# Shaping a minibinder against TonB

Our target is TonB from Flavobacterium, an energy transducer that powers transport across the outer membrane. The site combines an exposed strand, a neighboring helix and nearby loops.

Here is the target, possibly just one domain: MKKTMGIQLCCILLLLTTHLVKAQDETTAPEAPVLELKEVEQPPEFPGGTDRFYDYFNSKFKKPEVPDLIGKVFISFIVEPDGTLTDLSVYRDIGFGVGEQALQIVKESPRWIAGRKEGKRVRVHYILPIGIYIGKHD

And here is our 76-residue starting binder: QNYFLPINNFSKEQLKKIEKTIEESEDEDPEKLLEKVLKKNPKLSKYQRKVLKEFFKHHKSKEKLLKEIRRMIKAQ

The two are predicted to dock like this:
Amino acid sequence: MKKTMGIQLCCILLLLTTHLVKAQDETTAPEAPVLELKEVEQPPEFPGGTDRFYDYFNSKFKKPEVPDLIGKVFISFIVEPDGTLTDLSVYRDIGFGVGEQALQIVKESPRWIAGRKEGKRVRVHYILPIGIYIGKHD
Amino acid sequence: QNYFLPINNFSKEQLKKIEKTIEESEDEDPEKLLEKVLKKNPKLSKYQRKVLKEFFKHHKSKEKLLKEIRRMIKAQ
Repeated sequence: MKKTMGIQLCCILLLLTTHLVKAQDETTAPEAPVLELKEVEQPPEFPGGTDRFYDYFNSKFKKPEVPDLIGKVFISFIVEPDGTLTDLSVYRDIGFGVGEQALQIVKESPRWIAGRKEGKRVRVHYILPIGIYIGKHD
Repeated sequence: QNYFLPINNFSKEQLKKIEKTIEESEDEDPEKLLEKVLKKNPKLSKYQRKVLKEFFKHHKSKEKLLKEIRRMIKAQ
């Protein structure tokens, strides 16, 4: 009796957890509109600003094994009101796996400071340019 | 060996001003060239200055500095 009640409680808890996970996956209701940068009063930003983004990116970026490389990658994403990033893609690449790596580094960002309009945090579309220079020592 | 720099914030115009400063200088020493570049470009950000300092460390001649700056200009 008590052993069968313990098994039933475990199954109920498992069903509850699967329902919560499934409900979260299925709660993809129409999202609030995504604003462009020019439409917001306060743009989103990396915590501590652009200079801290460069420090973050540089700490993670592994230069490809190429003699040299110069160019910009552009990563497109949405900054959510809670500061998380969604809908990330490589908008423009420079090859050698740089776009894929840059995408992953940006995806792993700490929470961003959300953009604001009319005093409220809003969803903002952002295209982030990342300049890459790989040179040789003399 | 190779080195990596973030160059996100340099405009083509800023790079051209840096190029001109280097070209017009009689100095050949990268350290003296860097000081002149920083003096003549006071609007550069703190992190742009850090990037330039790192860039100038990797090159031992005015000619190589100009070659690499011109590559950066073309990439804009």

The binder's first strand pairs with target residues G131 to G135, while its third and fourth helices contact the surrounding surface. Every structure and every verdict on binding here is computed, not measured. We mutate only the binder, comparing each mutant with the best design so far, the parent sequence.

## 1. L5N/N8F

Binder L5 pairs with and packs against target Y133; N8 touches target Y54, I130 and G131. For binding, L5N/N8F is predicted to be inconsequential, so the parent stays.

N5 keeps the backbone bond but loses the packing, while F8 now leans on target Y133. The changes may offset each other.

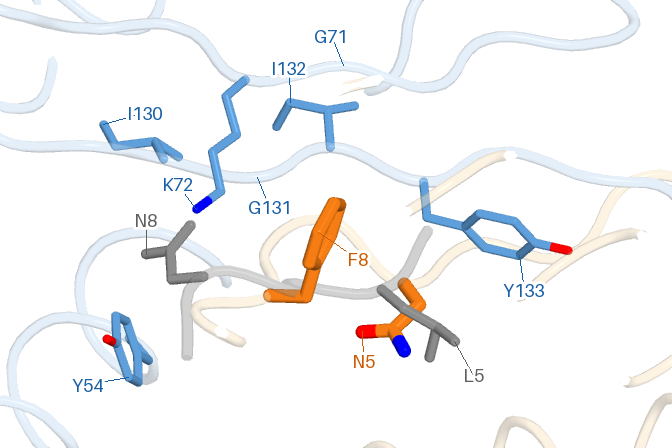
N8F and L5N near target Y54, G131 and Y133, with old side chains gray, new ones orange and target residues blue. Here and below, any dashes link polar atoms that lie close in one sampled model; the text follows the consensus of the predictions, so the two can differ.

## 2. Y3E/H58N

Binder Y3 lies along target Y133 and G135 to H137, and H58 hydrogen-bonds to target H137 and D138. The binder bearing Y3E/H58N performs like the parent in the prediction, and we set it aside.

E3 loses most of the ring's contacts but keeps its backbone bond to target G135, and N58 preserves the histidine's bonds. Perhaps those surviving bonds suffice.

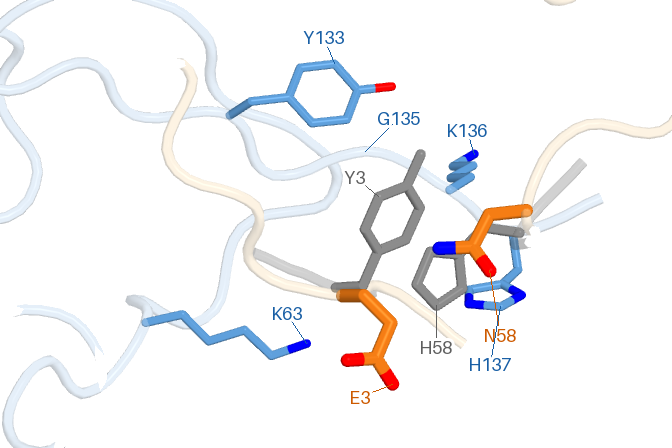
Y3E and H58N near target Y133, G135 and H137.

## 3. Q1L/N2L/A75L

Binder Q1 bonds to target H137, N2 touches target K63, V66 and I134, and A75 rests on target I70. Consider three leucines here. Predicted affinity is neither raised nor lowered, and the parent stands.

Each leucine finds extra packing, but binder N9 loses its hydrogen bond to target Y54. More hydrophobic contact at the rim apparently brings no net gain.

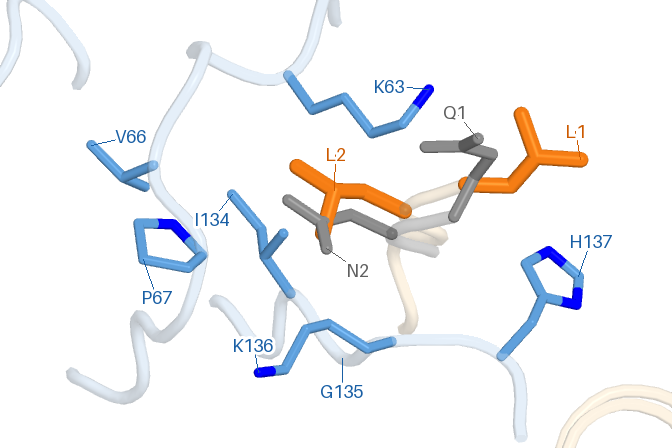
N2L and Q1L near target K63, P67 and H137.

## 4. F4R/R71L

Binder F4 nestles among target F57, F61, K63 and I132, while R71 forms a salt bridge with target D68. For binding, F4R/R71L is predicted to be very harmful, and we discard it.

The model cannot place this mutant reliably. Putting a charge into a largely hydrophobic patch is a plausible cause, as is removing the salt bridge.

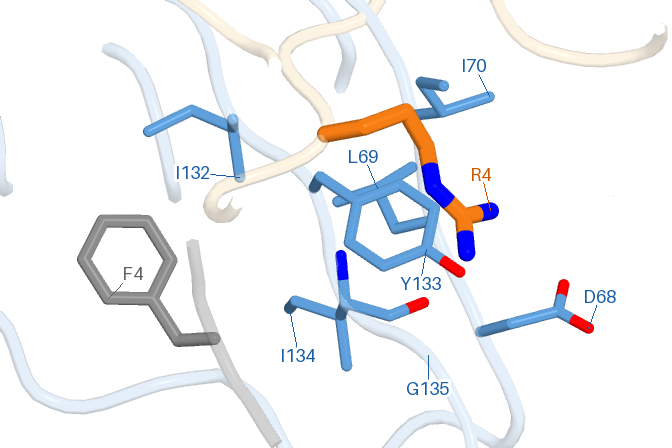
F4R near target I132 and I134, with the mutant laid onto the parent's pose.

## 5. N2G/N8W

Binder N2 sits against target K63 and I134, and N8 hydrogen-bonds to the backbone of target P129 and G131. The binder bearing N2G/N8W far outperforms the parent in predicted binding and becomes the new parent.

G2 makes only glancing contact. W8 pairs with target G131 and spreads over K72 and I132, while binder I7 gains target Y54 and F57. The broad indole may anchor the strand, though the glycine could contribute too.

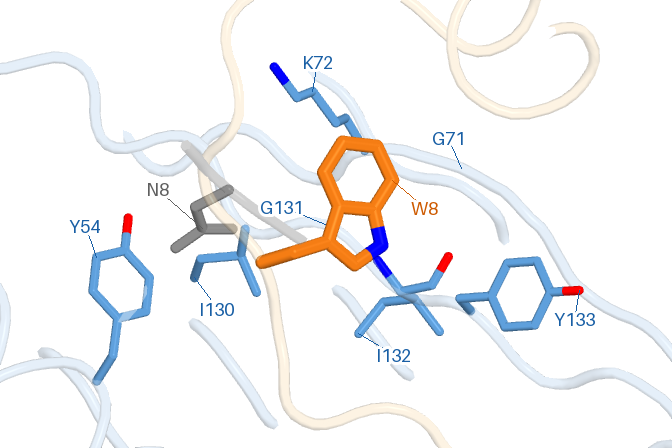
N8W near target K72, G131 and I132.

## 6. K46G/Y47F

Binder K46 grazes target D51; Y47 packs against target D51 and Y54 and hydrogen-bonds to N58. With K46G/Y47F, predicted affinity is sharply lowered, so we keep the parent.

F47 retains the packing without the bond to target N58, and binder W8 loses target I132. These modest changes do not readily explain so large a drop.

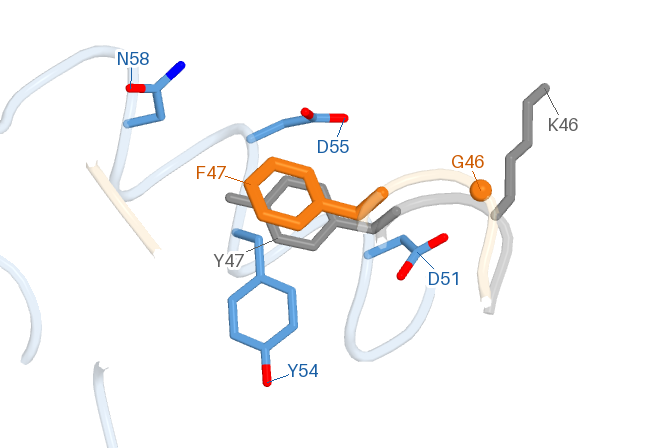
Y47F and K46G near target D51, Y54 and N58.

## 7. F4W/Q76A

Binder F4 now touches target F61, K63 and I134, and Q76 bonds to target K72 and R92. For binding, F4W/Q76A is computed to make little difference, and is not kept.

W4 meets the same partners, while A76 gives up its bonds. The patch seems to accept a larger ring, and the terminal bonds look dispensable.

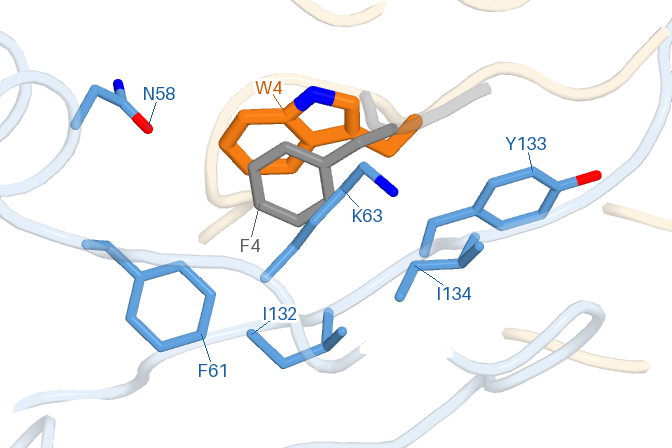
F4W near target F61, K63 and I134.

## 8. Q1D/K36E/K46G

Binder Q1 and K46 just brush target P67 and D51, respectively, and K36 has no lasting contact. The binder bearing Q1D/K36E/K46G is predicted to match the parent, which stays.

D1 and E36 remain peripheral, and G46 makes a backbone bond to target D51. These side chains probably contribute little, and K46G alone seems unlikely to explain mutant 6.

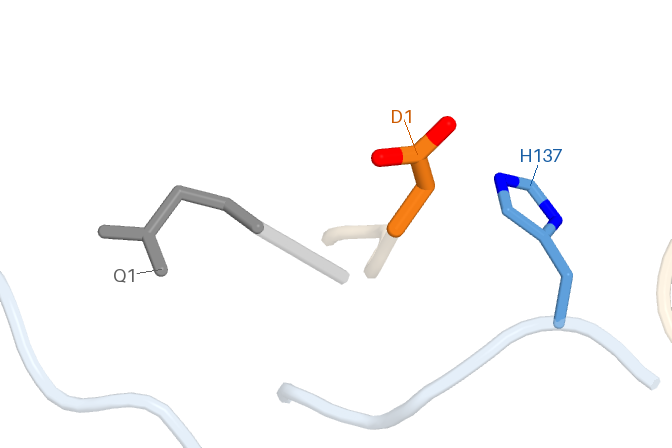
Q1D near target H137, with the parent laid onto the new pose.

## 9. S45E/Y47A

Binder S45 hydrogen-bonds to target D51, and Y47 lies against target D51, Y54 and N58. Consider S45E/Y47A. Modelled affinity falls steeply, and we move on without it.

E45 loses contact, and A47 scarcely reaches target D51. Removing the ring probably uncovers the target helix, while the glutamate may be repelled by that aspartate.

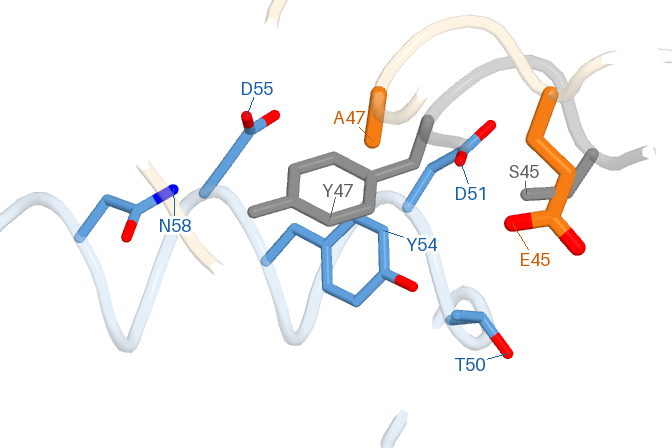
Y47A and S45E near target D51, Y54 and N58.

## 10. P6V/V51Q

Binder P6 only skims target N58, and V51 makes no steady contact. For binding, P6V/V51Q is predicted to be beneficial, and we carry both forward.

Q51 hardly engages, but V6 forms a backbone bond with target Y133. The strand shifts register: binder F4 takes over Y3's pairing with target G135, and L5 now faces target F61 and K63. Valine favors strands and has the backbone NH that proline lacks, which may explain the gain.

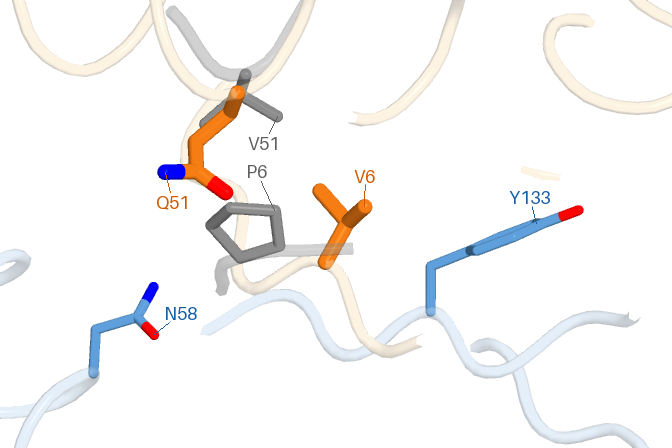
P6V and V51Q near target N58 and Y133.

## 11. Q1D/Y47F/E54I

Binder Q1 grazes target H137, Y47 covers the target helix and bonds to N58, and E54 has no steady partner. The binder bearing Q1D/Y47F/E54I outperforms the parent in the prediction and replaces it.

F47 packs against target D51, Y54, D55 and now N58, while D1 and I54 offer little or no contact. We cannot assign the credit, but despite mutant 6, the tyrosine hydroxyl looks unnecessary in this setting.

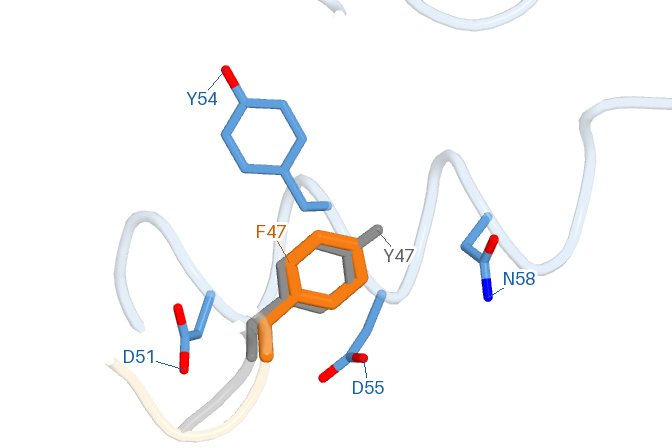
Y47F near target D51, Y54, D55 and N58.

## 12. D1Q/G2N/W8N

Binder D1 brushes target K136, G2 pairs with target H137, and W8 covers target K72, G131 and I132. Consider restoring all three starting residues. Predicted affinity is greatly lowered, so the parent stays.

Both asparagines recover their old contacts, and the strand slips back, with binder Y3 replacing F4 opposite target G135. Echoing mutant 5, this suggests that G2, W8 or both support the better arrangement.

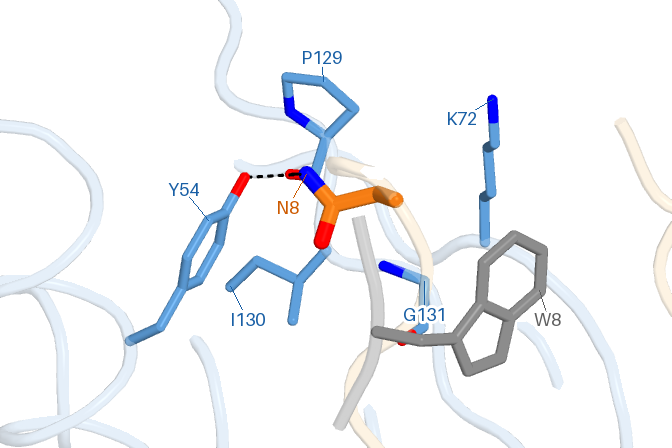
W8N near target Y54, K72 and G131, with the parent laid onto the new pose.

## 13. D1E/I7M/H58E

Binder D1 is peripheral, I7 packs against target F57, N58 and F61, and H58 holds target H137 and D138. For binding, D1E/I7M/H58E is predicted to be harmful, and we drop it.

E1 loses touch, M7 trades target F61 for Y54, and E58 keeps only its bond to target H137. Losing a branched strand residue may hurt, as may placing an acid near target D138.

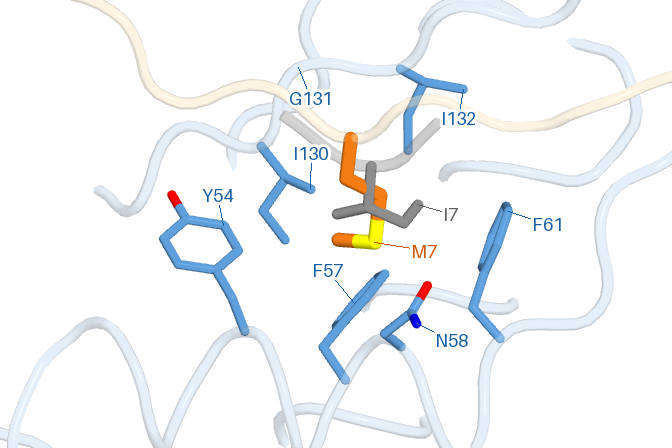
I7M near target Y54, F57 and F61.

## 14. G2T/L5I/H58S

Binder G2 and H58 both bond to target H137, H58 also pairs with D138, and L5 rests on target F61 and K63. The binder bearing G2T/L5I/H58S is expected to underperform the parent, which we retain.

T2 and I5 keep the same partners. S58 no longer packs against target H137, and binder R71 loses its salt bridge to target D68. Either loss could matter.

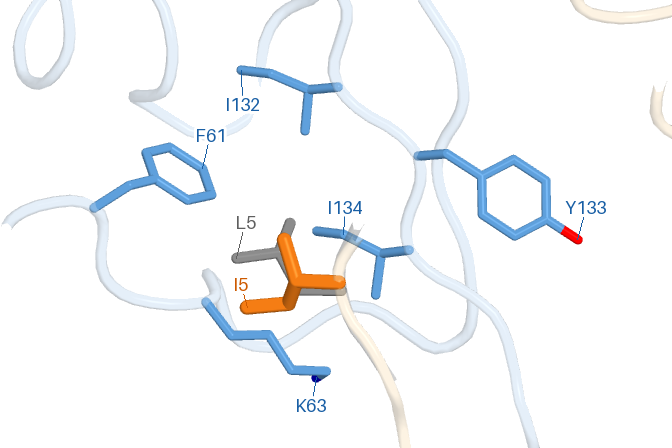
L5I near target F61 and K63.

## 15. F4Y/W8F/N9S

Binder F4 lies along target Y133 and G135 to H137, W8 covers target K72, G131 and I132, and N9 touches target Y54. With F4Y/W8F/N9S, computed affinity is lowered, and the parent stands.

All three keep their partners, and F8 even adds target I70 and Y133, although binder I7 loses target F61. The contacts give no clear explanation; phenylalanine may simply fit less well than tryptophan.

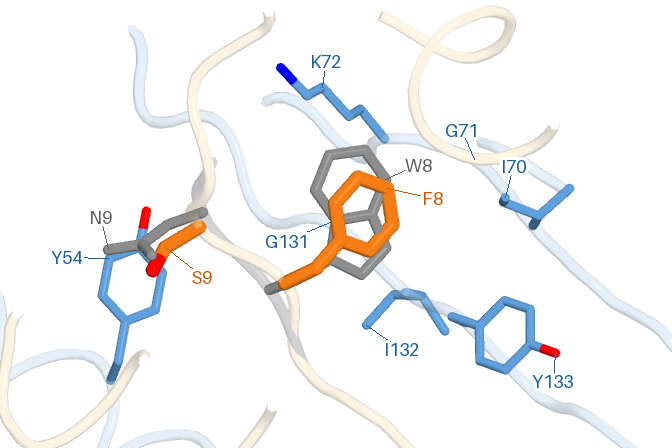
W8F and N9S near target Y54, K72 and I132.

## 16. F4P/F47N

Binder F4 pairs with target G135, and F47 spans target D51, Y54, D55 and N58. For binding, F4P/F47N is predicted to be severely harmful, and is not kept.

P4, lacking a backbone NH, loses the pairing and just grazes target Y133. N47 bonds to target D55 but abandons Y54 and N58. Removing both rings probably weakens the strand and helix contacts together.

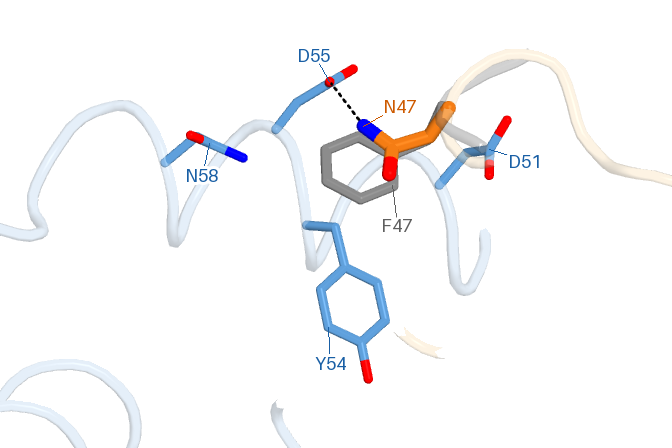
F47N near target D51, Y54, D55 and N58.

## 17. L5V/H58L/Q76R

Binder L5 touches target F61 and K63, H58 bonds to target H137 and D138, and Q76 to target K72 and R92. The binder bearing L5V/H58L/Q76R underperforms the parent in the model, so the parent remains.

V5 keeps its partners with less bulk, L58 cannot make the side-chain bond to target H137, and R76 loses target R92. The cost may be shared.

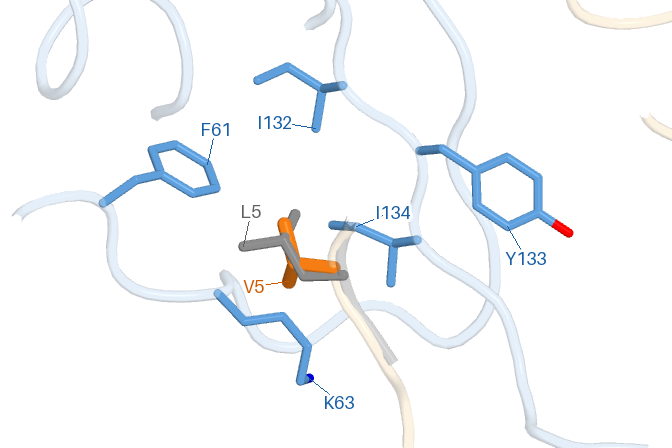
L5V near target F61 and K63.

## What this target wants

The best design is mutant 11, carrying Q1D/N2G/P6V/N8W/Y47F/V51Q/E54I. Its interface is modelled with confidence, and its predicted binding is far better than the start's.

Here is its sequence: DGYFLVIWNFSKEQLKKIEKTIEESEDEDPEKLLEKVLKKNPKLSKFQRKQLKIFFKHHKSKEKLLKEIRRMIKAQ

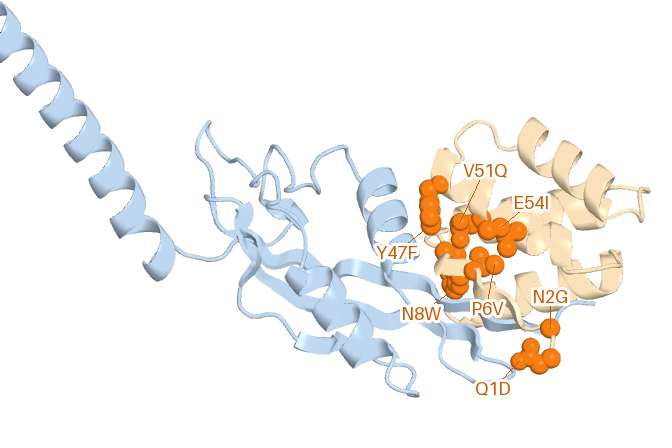
The final complex, with the target pale blue, the binder pale orange and side chains that differ from the start as orange spheres.

The predictions favor a binder strand whose backbone pairs with target G131, Y133 and G135. Along it, they favor glycine at 2, an aromatic ring at 4, valine at 6 and tryptophan at 8, with L5 and I7 covering the hydrophobic patch around target F57 and F61.

Beyond the strand, they favor an aromatic ring at binder position 47 against the target's D51 to N58 helix, with S45 bonding to D51. At 58, they favor histidine against target H137 and D138, though asparagine is tolerated in the starting design.

Most mutations come in groups, so these preferences are inferences. With that caution, the predictions argue against proline in the pairing strand, arginine at 4, a small side chain at 47, and giving up W8 for polar contacts.